Antibody variants against the quinol monooxygenase YgiN

A protein surface that mixes charged and nonpolar groups poses a double problem: a binder gains by shielding the nonpolar ones from water, but pays for any charge it buries without a partner. The site studied here, on the quinol monooxygenase YgiN from Hyphomicrobiales, was such a surface, formed by helices, strands and loops. All structures and binding outcomes described were computational predictions, and none came from an assay.

The target sequence was: MIIVAGEFRIPEDKRDAFLPAAQKVMAATRQETGCLLYTFAFDLEVAGLVRVFEKWESREALAAHFKTAHMAEWRQALSAIVVSGRSVKAYAADDGEPV

The starting antibody Fv was: VH: EVQLVESGGGLVQPGGSLRLSCAASGFTLDIKFINWVRQAPGKGLEWVGEIIKLKTTITTHYAESVKGRFTISRDDSKNSLYLQMNSLKTEDTAVYYCARFDLLLKLDGLPLDVESPWGQGTTVTVSS VL: DIVMTQTPLSLSVTPGQPASISCKSSQSLVLYFGGYALNWVLQKPGQSPQRLIYEVSNRDSGVPDRFSGSGSGTDFTLKISRVEAEDVGVYYCMQTLRKNTFGQGTKLEIK

Co-folded model of the target and the binder:
Amino acid sequence: MIIVAGEFRIPEDKRDAFLPAAQKVMAATRQETGCLLYTFAFDLEVAGLVRVFEKWESREALAAHFKTAHMAEWRQALSAIVVSGRSVKAYAADDGEPV
Amino acid sequence: EVQLVESGGGLVQPGGSLRLSCAASGFTLDIKFINWVRQAPGKGLEWVGEIIKLKTTITTHYAESVKGRFTISRDDSKNSLYLQMNSLKTEDTAVYYCARFDLLLKLDGLPLDVESPWGQGTTVTVSS
Amino acid sequence: DIVMTQTPLSLSVTPGQPASISCKSSQSLVLYFGGYALNWVLQKPGQSPQRLIYEVSNRDSGVPDRFSGSGSGTDFTLKISRVEAEDVGVYYCMQTLRKNTFGQGTKLEIK
Repeated sequence: MIIVAGEFRIPEDKRDAFLPAAQKVMAATRQETGCLLYTFAFDLEVAGLVRVFEKWESREALAAHFKTAHMAEWRQALSAIVVSGRSVKAYAADDGEPV
Repeated sequence: EVQLVESGGGLVQPGGSLRLSCAASGFTLDIKFINWVRQAPGKGLEWVGEIIKLKTTITTHYAESVKGRFTISRDDSKNSLYLQMNSLKTEDTAVYYCARFDLLLKLDGLPLDVESPWGQGTTVTVSS
Repeated sequence: DIVMTQTPLSLSVTPGQPASISCKSSQSLVLYFGGYALNWVLQKPGQSPQRLIYEVSNRDSGVPDRFSGSGSGTDFTLKISRVEAEDVGVYYCMQTLRKNTFGQGTKLEIK
């Protein structure tokens, strides 16, 4: 299993452009084979900070995700928003333990 | 040793059909990204299409020059894939290769299969 | 489609001298969390193509360390520090981000 986690910032005046683009890519990605979880969320305390958390069944599922048309559209939307502070990493993981 | 071996090339008239085969050995086709690439005489490499299988889902992508005319399929029992070429044109004349191009996502703690075999190629000639 | 543009299209190099090949993409090849989907392929005379370098700078097994790749975004370079007779062939850059397009190729010859 692959976990993708990290963060980036958006300008506050770009929030209205960001939300529909983010909702569109999340909806499309959640339909992909091997996508277990795909989420962007605003941070509760830091304005404009977006938290990224994704789960993928395999490296191959994640690789196929990058080749989709909705990811090409998403990359275009992000370039227009001009995100900053991007730090997103992928991790090999097991299912974890309940806490 | 990982290998890909193409077969089924030949001479065909414009408007005709031909089916190419690509047999894999030393690995299973399963979750690998297998591609067809062609090279016209005296020209560079041109990507034709790819096939990916994730669980029971098969995804194919094609170059615009062949979309609607070419179909990639696979037979897991023979560890092989096929390129069905219909409505052939003279510009489809080329050596056709199958090749494995995985998108190699390096992840800490996860082994990376970096093998990228190419076949020897099979020649298709489309001529009156 | 992502267009890959190579320069130069041919090189004639004296043995032992360096060579450099530029590859430019029409779009950024950045992967979602970093790295770039850019590879180099070599086709030696009379042979099938073979991958030389994957993901910008990683040499395949058996590739001499005189070959090095670098670059980011849309601009990538393959360098050969000291060209040898066995290096003759056509070098292609190839992106694997979407629909796997190739550059035009750079033919390397020995003077």

Numbering is sequential along each chain. Antibody residues are marked VH or VL, and unmarked residues belong to the target. Each mutant was compared with its parent, the best design up to that point.

The first mutant changed VH leucine 107 to isoleucine in CDR-H3, where the leucine lay against the strand residues Ile2 and Ala90. The modelled interaction was essentially unchanged, and the parent was kept. The isoleucine touched Ile2, Tyr91 and Ala92, and VH Asp108 gained contacts that included a main-chain hydrogen bond with Ala90. VH Leu110 lost its backbone bond to Arg59, so gains and losses may have cancelled.

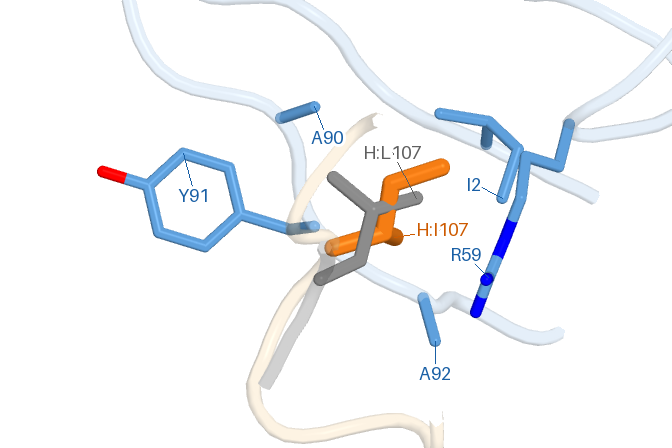
VH leucine 107 (gray) to isoleucine (orange), with target residues Ile2, Arg59, Ala90, Tyr91 and Ala92 in blue. In every panel, a dashed line is a polar contact in that particular model; some don't hold up in repeat predictions, and the text doesn't count them.

In CDR-H2, VH leucine 54 to aspartate replaced a side chain that rested on Thr33, Glu60 and Ala61. The substitution was predicted to destabilize the complex greatly and was dropped. No reliable binding geometry emerged, but a carboxylate here would probably both forfeit nonpolar contact and repel Glu60.

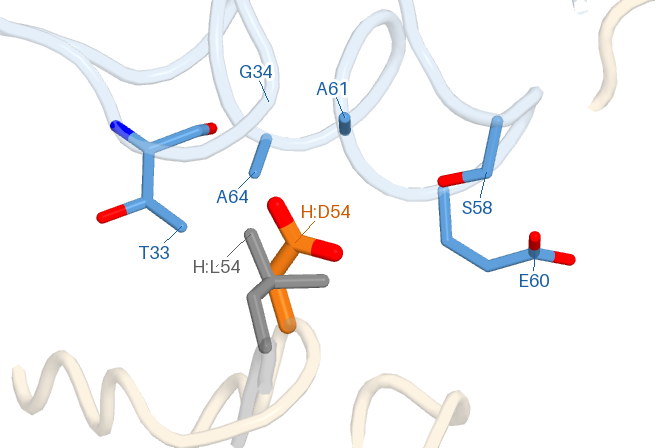
VH leucine 54 to aspartate, with Thr33, Glu60, Ala61 and Ala64.

VH threonine 57 to leucine altered the same loop, where the threonine touched Thr33 and hydrogen-bonded to it. The modelled interaction became far weaker, so threonine stayed. The mutant could not be placed on the target with confidence. Loss of the hydroxyl, added bulk or both may have been responsible.

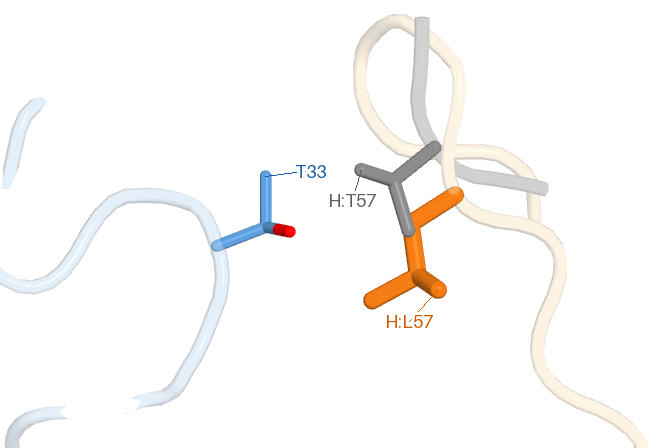
VH threonine 57 to leucine, beside Thr33 of the target.

VH phenylalanine 33 to valine removed a CDR-H1 ring that covered Ala63, Ala64 and Lys67 on a target helix. A large destabilization was predicted, and the parent stood. The model left the arrangement of the complex uncertain. Alanines make a helix face low and flat, and valine was plausibly too short to cover it.

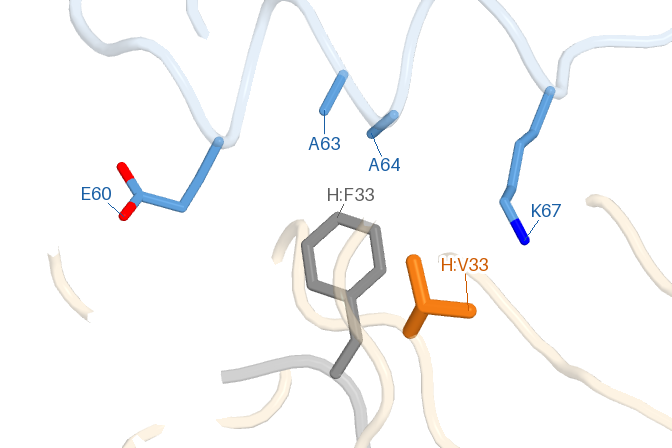
VH phenylalanine 33 to valine, with Glu60, Ala63, Ala64 and Lys67.

The next mutant changed VL tyrosine 32 to glutamate in CDR-L1. The tyrosine had hydrogen-bonded to Glu54, leaned on Phe66, Arg86 and Val88, and made a backbone hydrogen bond to Arg86. The modelled interaction got stronger, and this mutant became the parent. The glutamate kept the backbone bond, touched Phe66 and Met71, and formed a salt bridge with Arg75. An acid seemed suited to this arginine-flanked spot, although removal of the bulky ring may have mattered as much.

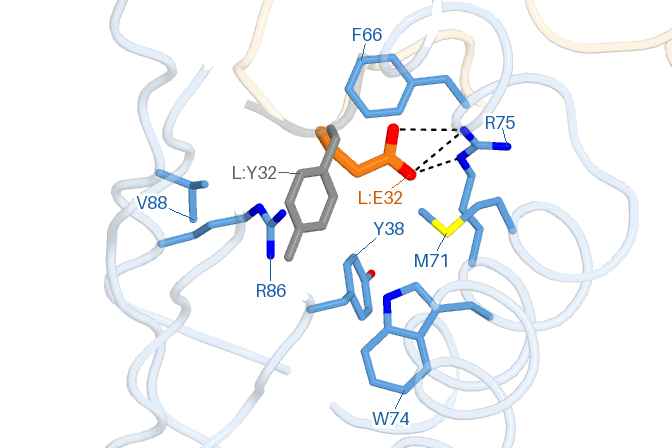
VL tyrosine 32 to glutamate, with Phe66, Met71, Arg75, Arg86 and Val88.

VH phenylalanine 33 to glutamate was then combined with VH lysine 55 to threonine. The ring had covered Ala63, Ala64 and Lys67, while the lysine had touched Thr33 and paired with Glu57. The combination was predicted to destabilize the complex severely and was discarded. It gave no trustworthy structure, and the effects could not be separated, although the earlier valine mutant suggested that losing the ring might suffice.

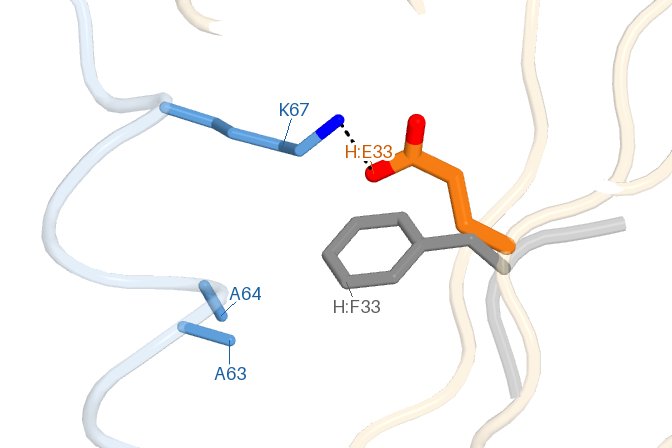
VH phenylalanine 33 to glutamate, with Ala63, Ala64 and Lys67.

VL phenylalanine 33 to tryptophan enlarged a CDR-L1 side chain seated among Val4, Leu62, Phe66, Val88 and Ala90, a nonpolar patch between helix and strands. The modelled interaction weakened, and the parent was retained. Tryptophan touched Leu62, Lys89 and Ala90 but missed the rest of the patch. VH Leu105 also lost Phe66, and VL Glu32 lost its salt bridge, suggesting that the larger ring fitted poorly and disturbed its neighbours.

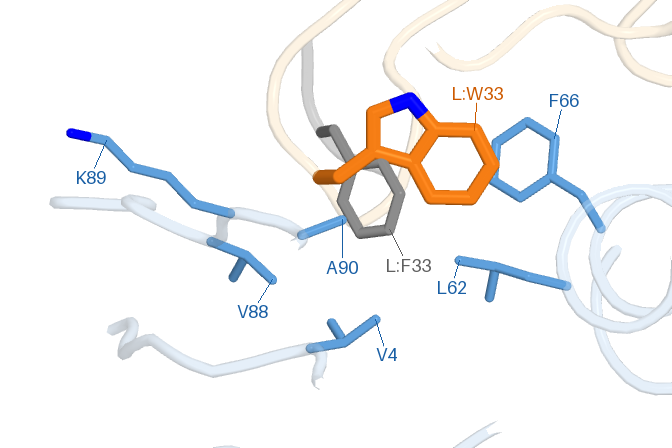
VL phenylalanine 33 to tryptophan, with Val4, Leu62, Phe66, Val88, Lys89 and Ala90.

VH leucine 107 to isoleucine returned alongside VL arginine 98 to tyrosine in CDR-L3. The leucine had contacted Ile2 and Ala90, whereas the arginine only grazed Ala72. Together they were predicted to stabilize the complex greatly, and both were carried forward. The tyrosine spread across Lys67, Thr68, Ala69 and Ala72. The isoleucine kept the leucine's partners and added Arg59, Tyr91 and Ala92, although VH Leu112 lost Arg59. Since the isoleucine alone had been neutral in the starting design, the new ring probably mattered more, but cooperation between the two remained possible.

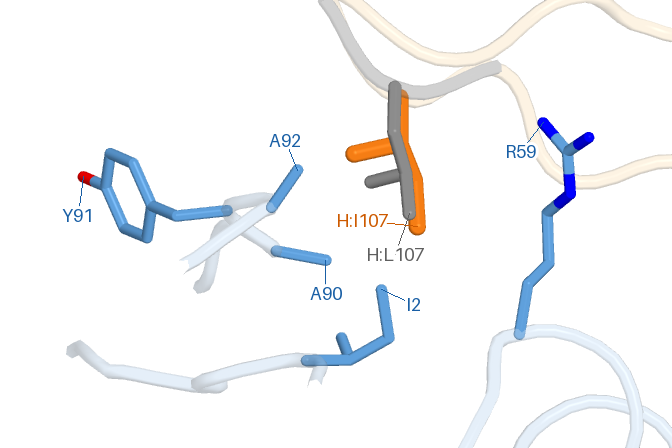
VH leucine 107 to isoleucine, with Ile2, Arg59, Ala90, Tyr91 and Ala92.

Another mutant joined VH glutamate 50 to isoleucine with VH leucine 103 to tyrosine. The glutamate had formed a salt bridge with Lys67, and the leucine had rested on Ala63 and Phe66. Predicted stability stayed about level, and neither substitution was kept. Neither new residue held a steady contact with the target. Among other shifts, however, VH Asp102 took over the pairing with Lys67 and VH Leu104 reached Arg59 and Glu60, which may have compensated.

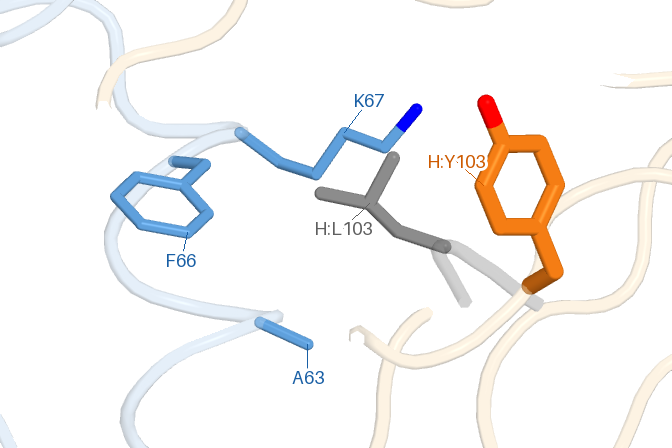
VH leucine 103 to tyrosine, with Ala63, Phe66 and Lys67.

VL phenylalanine 33 to methionine and VL tyrosine 98 to leucine together replaced the rings on the nonpolar patch and on the stretch from Lys67 to Ala72. The modelled interaction got weaker, and the parent remained. Methionine held most of the patch but not Val4, while leucine reached only Ala72. Reduced coverage at either position could have explained the loss.

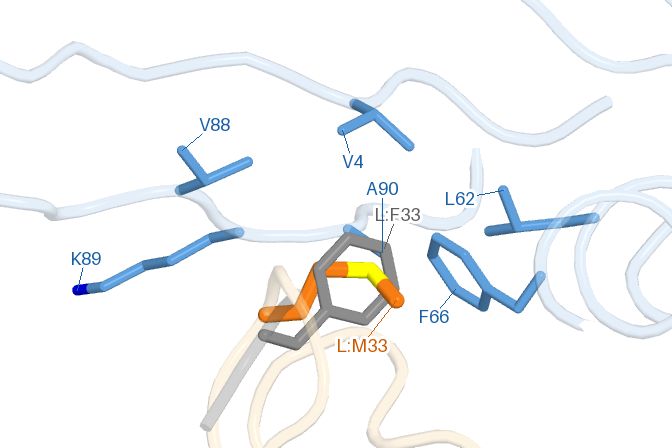
VL phenylalanine 33 to methionine, with Val4, Leu62, Phe66, Val88 and Ala90.

VL phenylalanine 33 to valine, again on the nonpolar patch, was paired with VL asparagine 100 to glycine, where the asparagine had hydrogen-bonded to Lys67. The complex was predicted to be about as stable as before, and the pair was not adopted. Valine touched Val4, Phe66, Lys89 and Ala90, glycine made no lasting contact, and several VH contacts shifted. The patch apparently did not require a ring, though a gain at one position could have hidden a loss at the other.

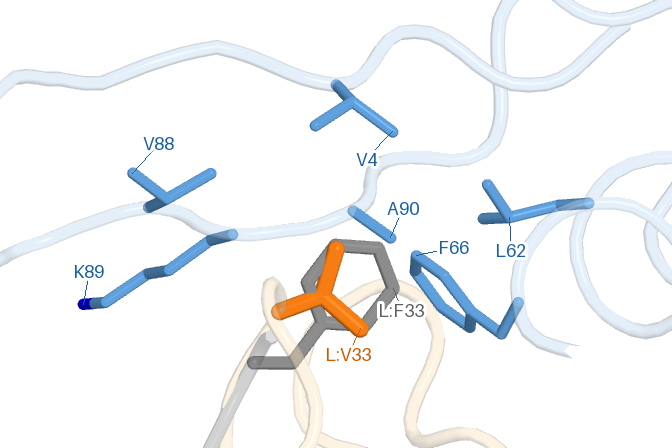
VL phenylalanine 33 to valine, with Val4, Phe66, Lys89 and Ala90.

VL tyrosine 98 to histidine changed only the ring lying over Lys67, Thr68, Ala69 and Ala72. This was predicted to destabilize the complex, so tyrosine stayed. Histidine hydrogen-bonded to the Lys67 backbone but otherwise met only Ala72. The polar bond seemingly could not repay the loss of a broader contact surface.

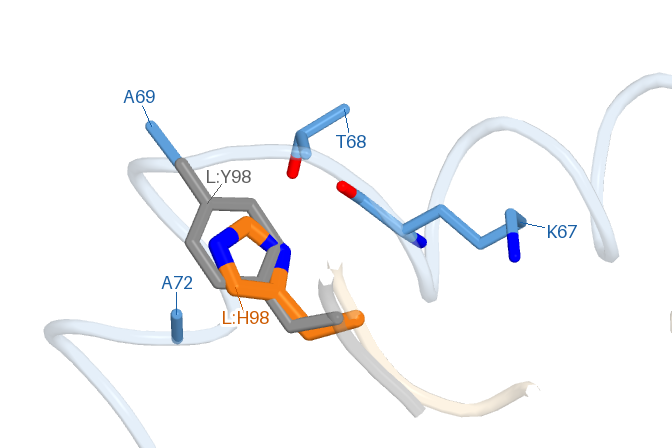
VL tyrosine 98 to histidine, with Lys67, Thr68, Ala69 and Ala72.

VL valine 30 to glutamate placed an acid at a CDR-L1 position that just brushed Arg75. The modelled interaction hardly changed, and valine was retained. The glutamate remained equally peripheral and formed no salt bridge, which probably explained why its charge added nothing. Nearby, VL Leu31 gained contact with Phe66 and VL Phe33 lost Val4.

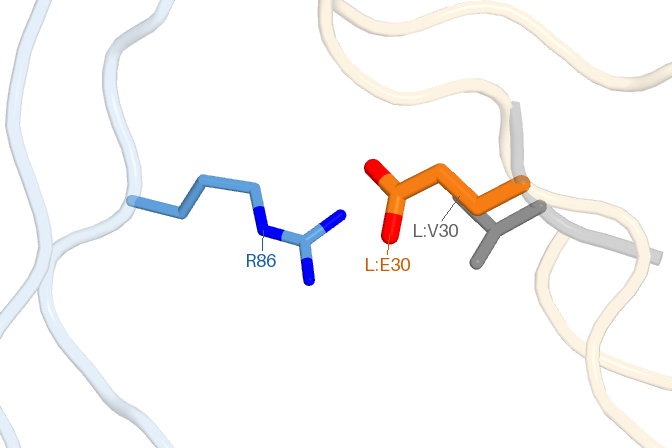
VL valine 30 to glutamate, with Arg86 of the target.

VL glutamate 32 to glycine came with VL tyrosine 98 to phenylalanine. The glutamate had paired with Arg75 and touched Phe66, Met71 and Arg86, while the tyrosine had covered Lys67, Thr68, Ala69 and Ala72. Little change in stability was predicted, and the parent continued. Phenylalanine preserved the tyrosine's contacts, suggesting that the hydroxyl was dispensable. Glycine kept only the backbone bond to Arg86, so either the salt bridge contributed little or other changes, including new contacts by VH Leu112, VL Leu31 and VL Phe33, offset its loss.

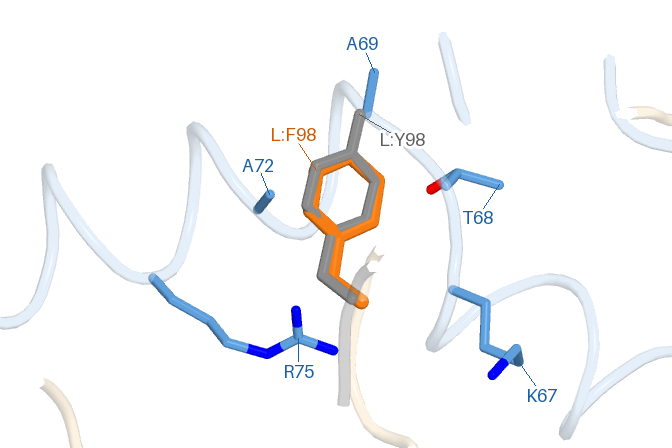
VL tyrosine 98 to phenylalanine, with Lys67, Thr68, Ala69, Ala72 and Arg75.

VL phenylalanine 33 to isoleucine exchanged the ring among Val4, Leu62, Phe66, Val88 and Ala90 for a branched aliphatic group. The modelled interaction got stronger, and the substitution was kept. Isoleucine touched only Val4, Phe66 and Ala90, but Arg59 regained its backbone hydrogen bond with VH Leu110 and its contact with VH Leu112. The more compact side chain may have filled the patch adequately while letting CDR-H3 settle.

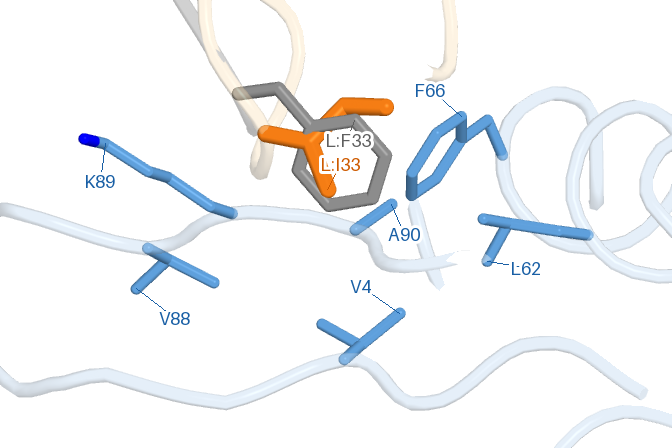
VL phenylalanine 33 to isoleucine, with Val4, Leu62, Phe66, Val88 and Ala90.

This mutant was the best design overall. It differed from the start by VH Ile107 and VL Glu32, VL Ile33 and VL Tyr98, and was predicted to form a far more stable complex, with a confidently modelled interface.

Its sequence was: VH: EVQLVESGGGLVQPGGSLRLSCAASGFTLDIKFINWVRQAPGKGLEWVGEIIKLKTTITTHYAESVKGRFTISRDDSKNSLYLQMNSLKTEDTAVYYCARFDLLLKIDGLPLDVESPWGQGTTVTVSS VL: DIVMTQTPLSLSVTPGQPASISCKSSQSLVLEIGGYALNWVLQKPGQSPQRLIYEVSNRDSGVPDRFSGSGSGTDFTLKISRVEAEDVGVYYCMQTLYKNTFGQGTKLEIK

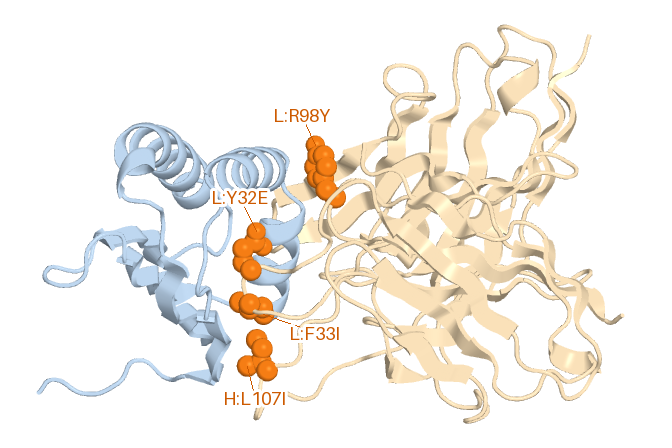
The whole final complex, with the target pale blue, the antibody pale orange and the side chains that differ from the start as orange spheres.

Taken together, the predictions favored a binder that covered the target's helical face with nonpolar side chains and supplied polar partners around it. The most sensitive positions tested were VH Phe33, a ring over Ala63 and Ala64; VH Leu54, a nonpolar group beside Glu60; and VH Thr57, a small hydrogen-bonding partner for Thr33. Aliphatic residues of CDR-H3 bridged helix and strands while its backbone engaged Arg59, and either leucine or isoleucine served at VH 107.

In the light chain, the predictions favored tyrosine, or probably phenylalanine, at VL 98, compact isoleucine at VL 33, and glutamate over tyrosine at VL 32, although individual salt bridges there and at VH 50 appeared replaceable. They argued against removing the ring at VH 33, and against aspartate at VH 54, leucine at VH 57, tryptophan at VL 33, or a side chain at VL 98 that left Thr68 and Ala69 uncovered.